Fitting a nanobody to a DUF3368 protein

The target was a DUF3368 domain-containing protein from Acidobacteriota, possibly a single domain of it. The site combined the end of a helix with neighboring loops and the start of the chain, mixing greasy side chains, charged groups and exposed backbone.

Target sequence: MKEAVVADSTCLIALERLGHLDILPALFEPIYAPREVAREFGLPLPWLHVVDLADPERVLFLSASVDAGEAEAIVLARELGLKIILDDLRARRLARRFELDVIGTLGILVRAKKQGILAHLGPLLAELEASGFHMTRELKEEALRQASE

Starting nanobody: EVQLVESGGGLVQAGDSLRLSCTASGRTSDINRVAWFRQAPGKEREFVSVIFWRVRVTDYADSVRGRFSISADSAKNTVYLQMNSLKPEDTAVYYCAVRTRPRSGNIYKPEDYDHWGQGTQVTVSS

Co-folded model of the target and the binder:
């Protein structure tokens, strides 16, 4: 059963580099993004629904704490009442202060492995680290443990 | 508590248009999203369209995309479904449903919605 979600550019970029963008529509439907996230990613996706904020002025208040794409994604997720994909620790902390449900790229990969969409998580985590995606040792080990690897 | 009343159903010919209304009363400030579902005889309820109340973001089932349009009038607490180019396969009881508390879920499934109207019949003859 696929749940609705608001995407951030970090996850889109990470999965595109891995050649596994298709994980997102396999796990979530619909997938929304604000215009700044779509601009940061830079490629059209037929399943990504780019939407305008009802209250764009709220982005300004968040921009001191997080980057523009993250601020727009948080505002949109609040407006829609939906889960948000975020990886940056400051952005995740801010989203949780607004009582949003948060999932990160590693959580998405673990879910994909558990659902049989991915055969193996370990090689992908290694590729992700090599590409500069930031993850702690503890987080990586926990992801592998949850994936039974 | 939210109550929903649908109206606007009826018997029409293929190619005709109808406009359904769903009027909400009670604790309408809690509404997050409103959807239309439909149920043909012997079938499960299926998603037709949704509107997020505050941001006016909309979505549609593929079978109705381009023919149906959902809109809202917040001042009247009413959601409309404009149904154009109707086909016999659109024949069903149409239900409006709301999700009152923001919560992630599968917005295309009836289980995502916590309040329902009683339905209005739409019959499209060829």
């Amino acid at each position: 059963m696929k749940e609705a979600v608001v995407a951030d550019s970090t996850c889109l970029i990470a999965l595109e580099r891995l050649g596994h963008l298709d994980i997102l529509p396999a796990l979530f439907e619909p997938i929304y993004a604000p215009r700044e996230v779509a601009r940061e990613f830079g490629l059209p996706l037929p399943w990504l629904h780019v939407v305008d904020l009802a209250d764009p002025e709220r982005v300004l208040f968040l921009s001191a704490s997080v980057d523009a794409g993250e601020a727009e994604a948080i505002v949109l997720a609040r407006e829609l009442g939906l889960k948000i994909i975020l990886d940056d620790l400051r952005a995740r902390r801010l989203a949780r202060r607004f009582e949003l449900d948060v999932i990160g790229t590693l959580g998405i990969l673990v879910r994909a492995k558990k659902q049989g969409i991915l055969a193996h998580l370990g090689p992908l985590l290694a590729e992700l680290e090599a590409s500069g995606f930031h993850m702690t040792r503890e987080l990586k080990e926990e992801a592998l443990r949850q994936a039974s690897e | 508590e939210v109550q929903l009343v649908e109206s606007g159903g009826g018997l029409v010919q293929a190619g005709d248009s109808l406009r359904l209304s769903c009027t909400a009363s009670g604790r309408t400030s809690d509404i997050n999203r409103v959807a239309w579902f439909r149920q043909a005889p012997g079938k499960e309820r299926e998603f037709v369209s949704v509107i997020f109340w505050r941001v006016r973001v909309t979505d549609y089932a593929d079978s109705v995309r381009g023919r149906f349009s959902i809109s809202a009038d917040s001042a009247k607490n009413t959601v409309y479904l404009q149904m154009n180019s109707l086909k016999p396969e659109d024949t069903a009881v149409y239900y409006c449903a709301v999700r009152t508390r923001p919560r992630s879920g599968n917005i295309y499934k009836p289980e995502d919605y916590d309040h329902w109207g009683q339905g209005t019949q739409v019959t499209v003859s060829s």

All structures and binding outcomes here were computed, not measured. Numbering runs sequentially along each chain, without an antibody scheme, and every replacement was in the nanobody.

Initially, Phe52, Val55 and Val57 of the nanobody's CDR2 loop gathered around the target's Leu80. CDR3 hydrogen-bonded to the backbone of target Ala4 and Gly81, and reached target Pro30 through Ile107 and Tyr108.

Round one changed phenylalanine 52 to methionine, tyrosine 108 to asparagine and framework-adjacent glutamate 111, in CDR3, to glutamine. According to the prediction, this bound worse than the starting design. Phe52 had rested against target Tyr32, Leu80 and Leu82, and Tyr108 against target Glu29 and Pro30, while Glu111 had no lasting contact. Losing the aromatic rings may have mattered, but the variant could not be placed reliably.

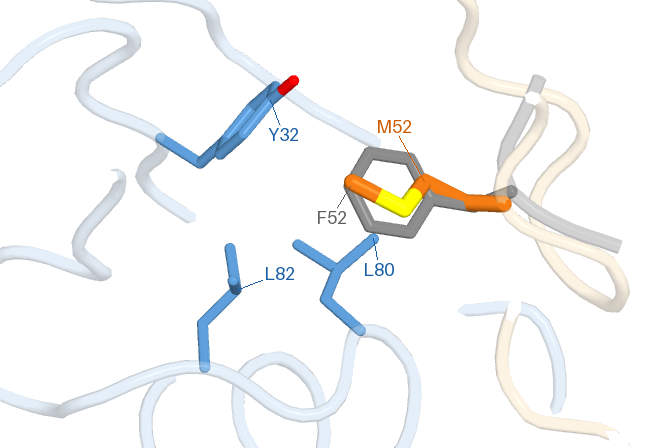
Phenylalanine 52 to methionine beside target Tyr32, Leu80 and Leu82, with the old side chain gray, the new orange and target residues blue. These views use one predicted model apiece and draw its polar contacts as dashes; the text goes by what most predictions agree on, which may be fewer bonds.

Round two changed arginine 33 to lysine in CDR1, arginine 54 to tyrosine in CDR2 and asparagine 106 to tryptophan in CDR3. Predicted binding was far weaker. Both arginines had only grazed the target, while Asn106 lay against target Met1. With no dependable model of the complex, the cause stayed unclear.

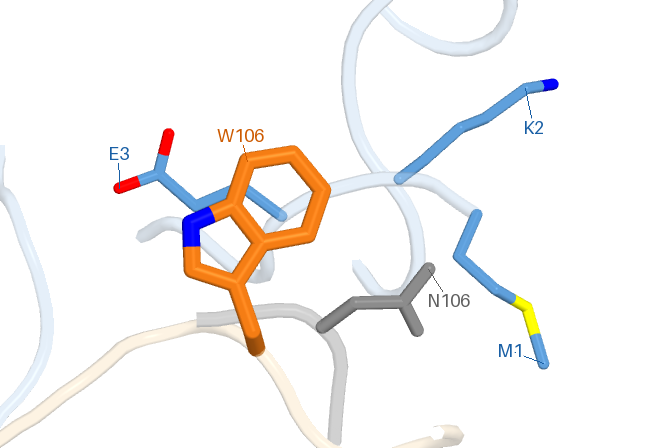
Asparagine 106 to tryptophan near target Met1, Lys2 and Glu3.

Round three changed phenylalanine 52 to valine and serine 104 to phenylalanine. Modelled binding was judged far worse. Ser104 had hydrogen-bonded to target Ala4's backbone, which a phenylalanine side chain cannot do, and valine offers less greasy surface than Phe52 did. Either could explain why no convincing arrangement emerged.

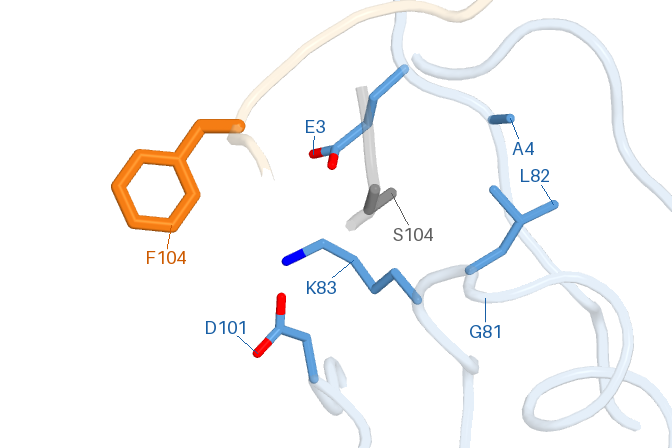
Serine 104 to phenylalanine, overlaid on the earlier pose, near target Ala4, Leu82 and Lys83.

Round four changed arginine 54 to lysine and, in CDR3, arginine 99 to histidine. The prediction had this variant binding far better. Lys54 brushed target Glu79 as well as Ala54, which arginine had already grazed. His99 met target Gly81, where Arg99 had made no steady contact, and the nanobody's Asn32 settled against target Leu80 and Gly81. A snugger fit at the helix end seems plausible, though neither replacement was tested alone. Both were kept.

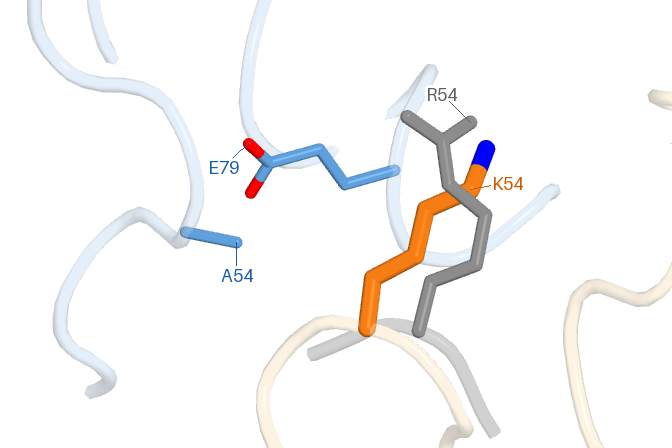
Arginine 54 to lysine beside target Ala54 and Glu79.

Round five changed asparagine 106 to aspartate and isoleucine 107 to glutamine. The variant was expected to bind less tightly than the best design so far. Asn106 had hydrogen-bonded to target Lys2's backbone; aspartate instead sat by target Glu3, probably an unwelcome meeting of negative charges. Gln107 left target Pro30 and hydrogen-bonded to target Ala4, while the nanobody's Gly105 lost its own bond there and Tyr108 left target Glu29 and Pro30.

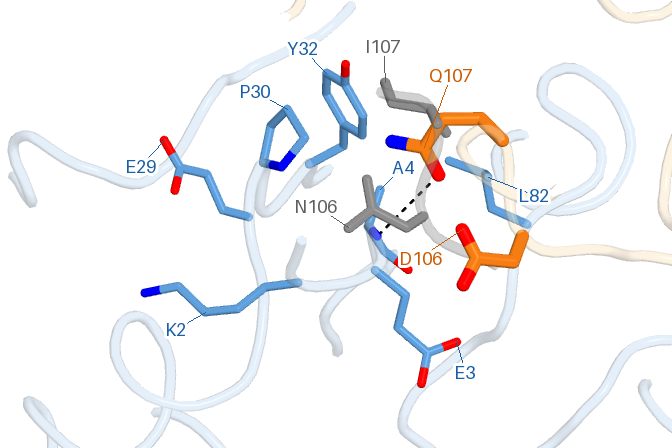
Asparagine 106 to aspartate and isoleucine 107 to glutamine near target Glu3, Ala4 and Pro30.

Round six changed proline 102 to serine and lysine 109 to methionine, both in CDR3. Computed binding came out better. Serine only skimmed target Glu99, which proline had leaned on, methionine touched target Met1 as lysine had, and the nanobody's Asn106 lost its bond to target Lys2. These contacts do not explain the gain. The variant became the best design so far.

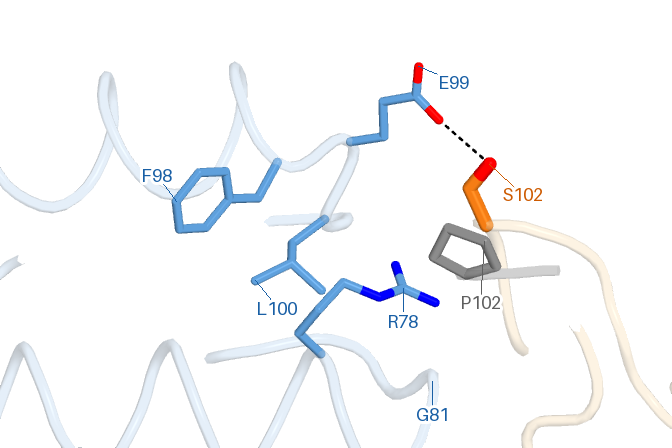
Proline 102 to serine near target Arg78, Gly81 and Glu99.

Round seven changed phenylalanine 52 to arginine, valine 55 to proline and serine 102 to threonine. According to the prediction, binding was far worse. Arginine put a charge where Phe52 had met the target's leucines, and proline may have bent the loop where Val55 touched target Glu79 and Leu80. Ser102 had contributed little contact. No trustworthy complex was available to check these ideas.

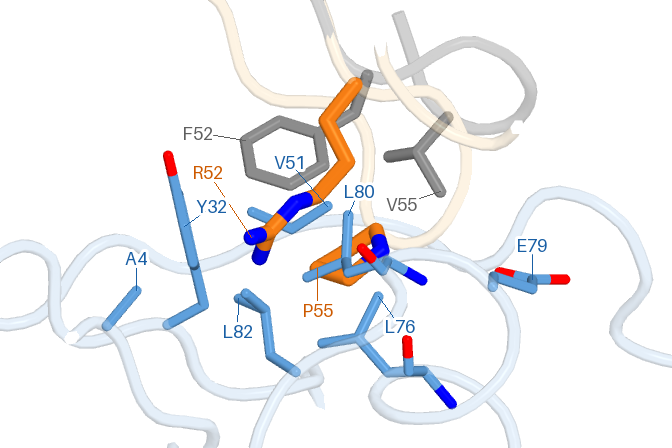
Phenylalanine 52 to arginine and valine 55 to proline, overlaid on the earlier pose, near target Tyr32, Glu79 and Leu80.

Round eight changed arginine 33 to histidine and serine 104 to leucine. Predicted binding fell sharply, and the nanobody's position became uncertain. Arg33 had been hydrogen-bonding to target Leu80's backbone, and Ser104 touching target Leu82. Together with round three, this hinted that position 104 had little room for bulk.

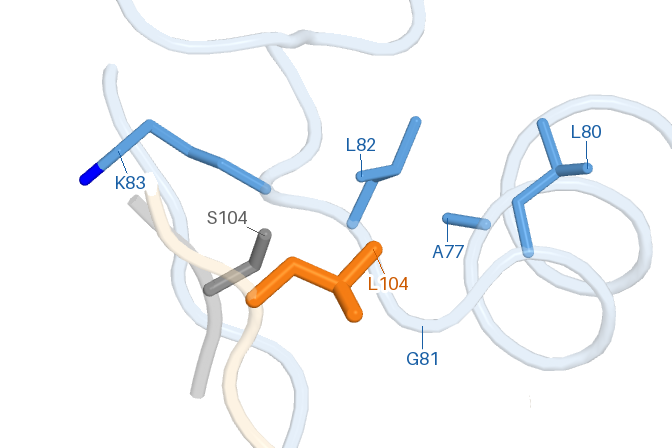
Serine 104 to leucine, overlaid on the earlier pose, near target Gly81, Leu82 and Lys83.

Round nine changed serine 104 to glycine, glycine 105 to tyrosine and methionine 109 to serine. Modelled binding was judged better. Tyr105 kept glycine's backbone bond to target Ala4, spread against target Glu3, Leu82, Lys83 and Asp101, and hydrogen-bonded to that aspartate. Positions 104 and 109 let go of target Leu82 and Met1 respectively, and the nanobody's Arg33 lost its bond. Glycine may have made room for the ring, but the replacements were not separated. All three were carried forward.

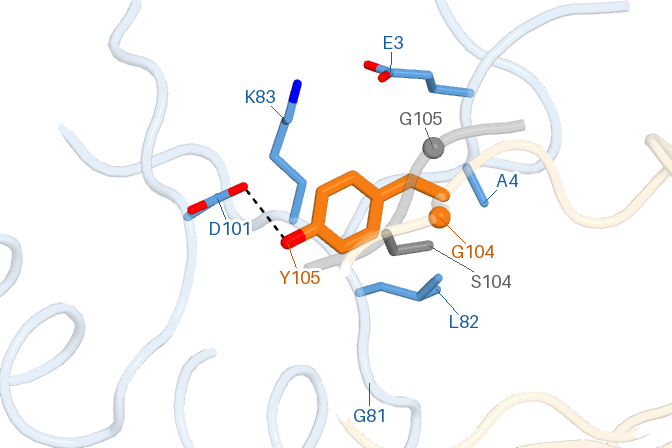
Serine 104 to glycine and glycine 105 to tyrosine near target Ala4, Leu82, Lys83 and Asp101.

Round ten changed phenylalanine 52 to isoleucine and, also in CDR2, aspartate 59 to glutamate. The prediction put binding far below the best design so far. Ile52 kept target Leu80 but lost Tyr32 and Leu82, and the nanobody's Asn32 lost its hold on the helix end. Where aspartate had just grazed target Pro30, glutamate lay against it and hydrogen-bonded to target Tyr32 and His49, apparently without compensating.

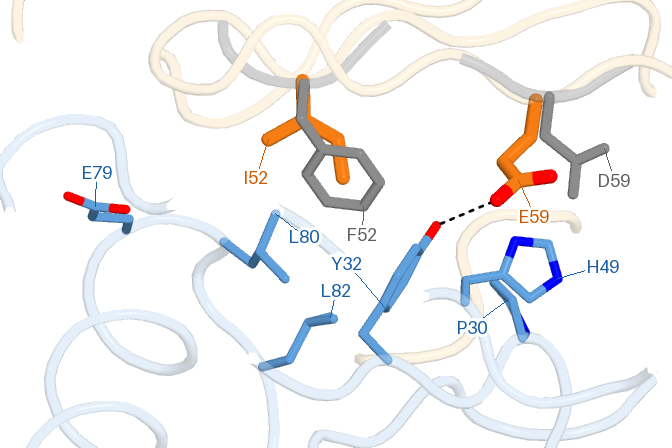
Phenylalanine 52 to isoleucine and aspartate 59 to glutamate near target Tyr32, His49 and Leu80.

Round eleven changed phenylalanine 52 to tyrosine, asparagine 106 to glutamate and tyrosine 108 to isoleucine. The variant was expected to bind far less tightly. Tyr52 kept phenylalanine's contacts and added a hydrogen bond to target Tyr32. However, Glu106 gave up asparagine's bond to target Met1's backbone and approached acidic Glu3. Ile108 lost target Glu29 and Pro30, and the nanobody's Ile107 also left Pro30, so the trouble may have lain in CDR3.

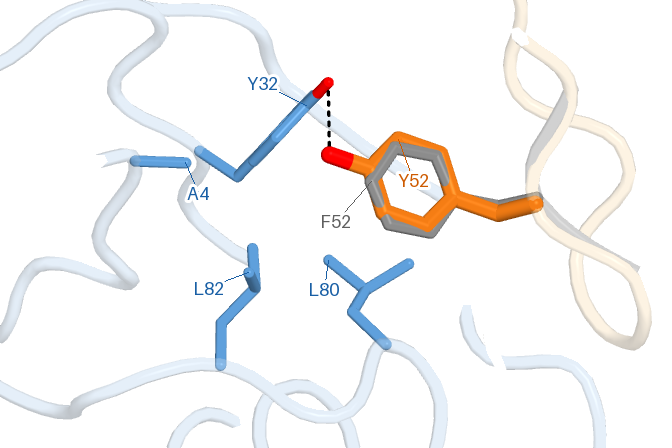
Phenylalanine 52 to tyrosine beside target Tyr32, Leu80 and Leu82.

Round twelve changed valine 55 to lysine and tyrosine 105 to glutamine. Computed binding came out far worse, with no reliable placement. Lysine brought charge where valine had nestled against target Val51, Glu79 and Leu80, and glutamine lacked the broad ring that had covered target Leu82 and Lys83. Either could have been costly.

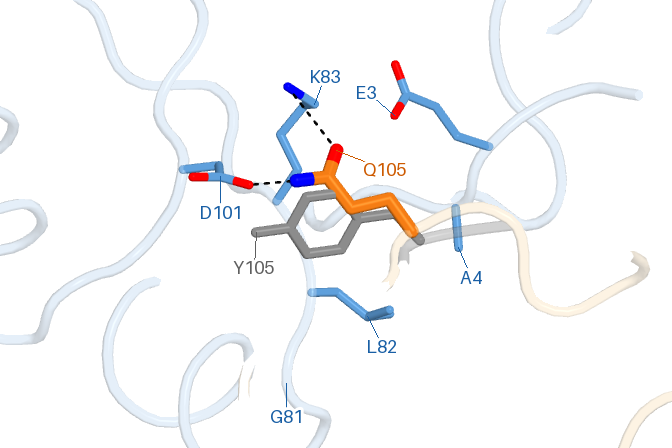
Tyrosine 105 to glutamine near target Leu82, Lys83 and Asp101.

Round thirteen changed phenylalanine 52 to valine and isoleucine 107 to tyrosine. According to the prediction, binding was far worse. The variant shrank the side chain facing the target's leucines and enlarged the one against target Pro30. Its position was too uncertain to apportion blame.

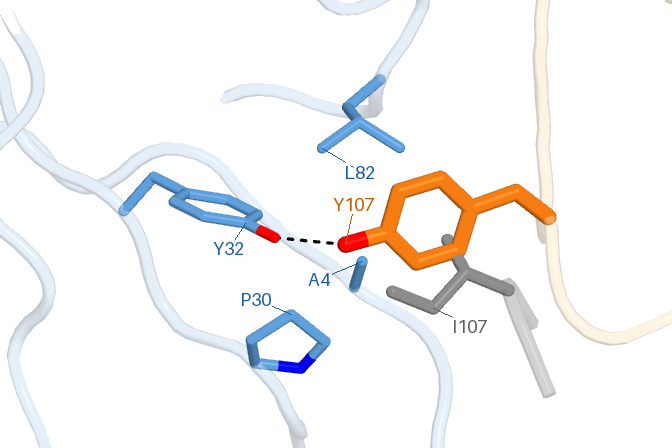
Isoleucine 107 to tyrosine near target Ala4, Pro30 and Tyr32.

Round fourteen changed arginine 103 to lysine, tyrosine 105 to histidine and tyrosine 108 to leucine. Predicted binding was much weaker. Lys103 preserved arginine's salt bridge to target Asp101. His105 kept the backbone bond to target Ala4 but no longer reached Glu3 or Asp101, and Leu108 kept target Met1 but lost Glu29 and Pro30. The tyrosines' reach was probably missed.

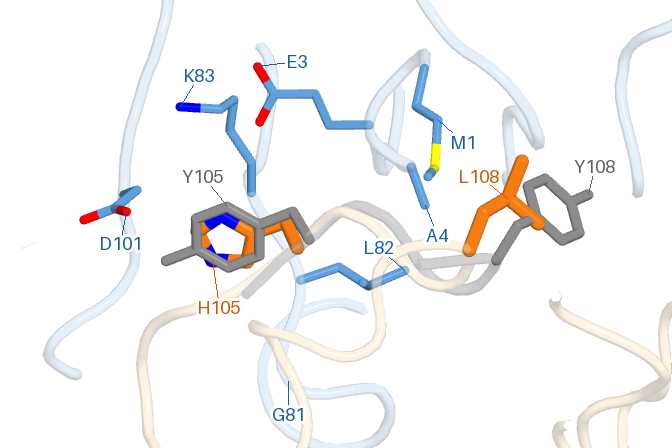
Tyrosine 105 to histidine and tyrosine 108 to leucine near target Met1, Glu3 and Asp101.

Round fifteen changed arginine 101 to glutamine, isoleucine 107 to tryptophan and tyrosine 108 to methionine. Modelled binding was judged far worse. Removing the nanobody's positive charge near target Arg78 might have helped, but both residues touching target Pro30 changed too, and no credible complex resulted.

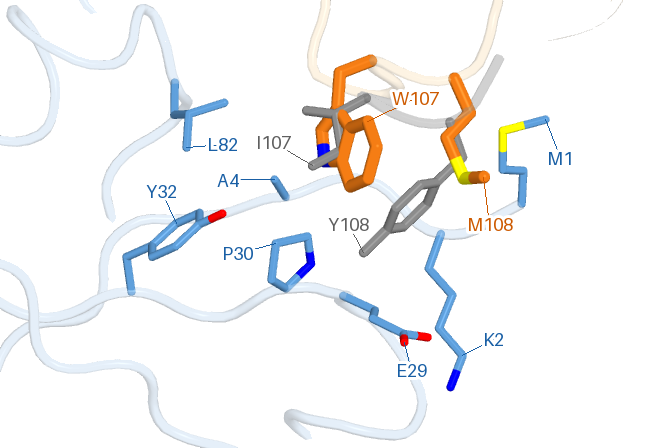
Isoleucine 107 to tryptophan and tyrosine 108 to methionine near target Glu29, Pro30 and Tyr32.

The best design overall came from round nine, carrying Lys54, His99, Ser102, Gly104, Tyr105 and Ser109. It was predicted to bind far better than the start, with a confidently modelled interface.

Final nanobody: EVQLVESGGGLVQAGDSLRLSCTASGRTSDINRVAWFRQAPGKEREFVSVIFWKVRVTDYADSVRGRFSISADSAKNTVYLQMNSLKPEDTAVYYCAVHTRSRGYNIYSPEDYDHWGQGTQVTVSS

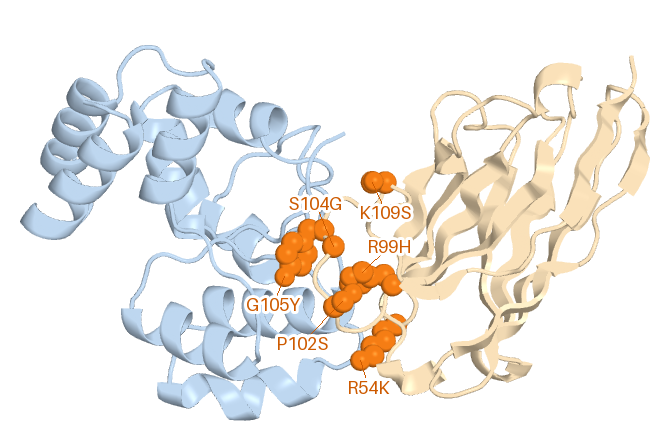
The final complex, target pale blue and nanobody pale orange, with side chains that differ from the start as orange spheres.

The predictions favored covering the target's Tyr32, Leu80 and Leu82 patch with an aromatic ring, the nanobody's Phe52, flanked by compact, greasy Val55 and Val57, with Asn32 against the helix end. In CDR3 they favored a tiny residue at 104 beside Tyr105, whose backbone paired with target Ala4 while its side chain reached target Asp101, also the partner of the nanobody's positive Arg103. Neutral Asn106 suited target Met1, and Ile107 and Tyr108 covered target Pro30.

They disfavored smaller or charged residues at nanobody position 52, bulk at 104, acids at 106 near target Glu3, and giving up Ile107 or either contact-making tyrosine, 105 or 108. Since replacements always came in groups, these are patterns across variants, not isolated effects.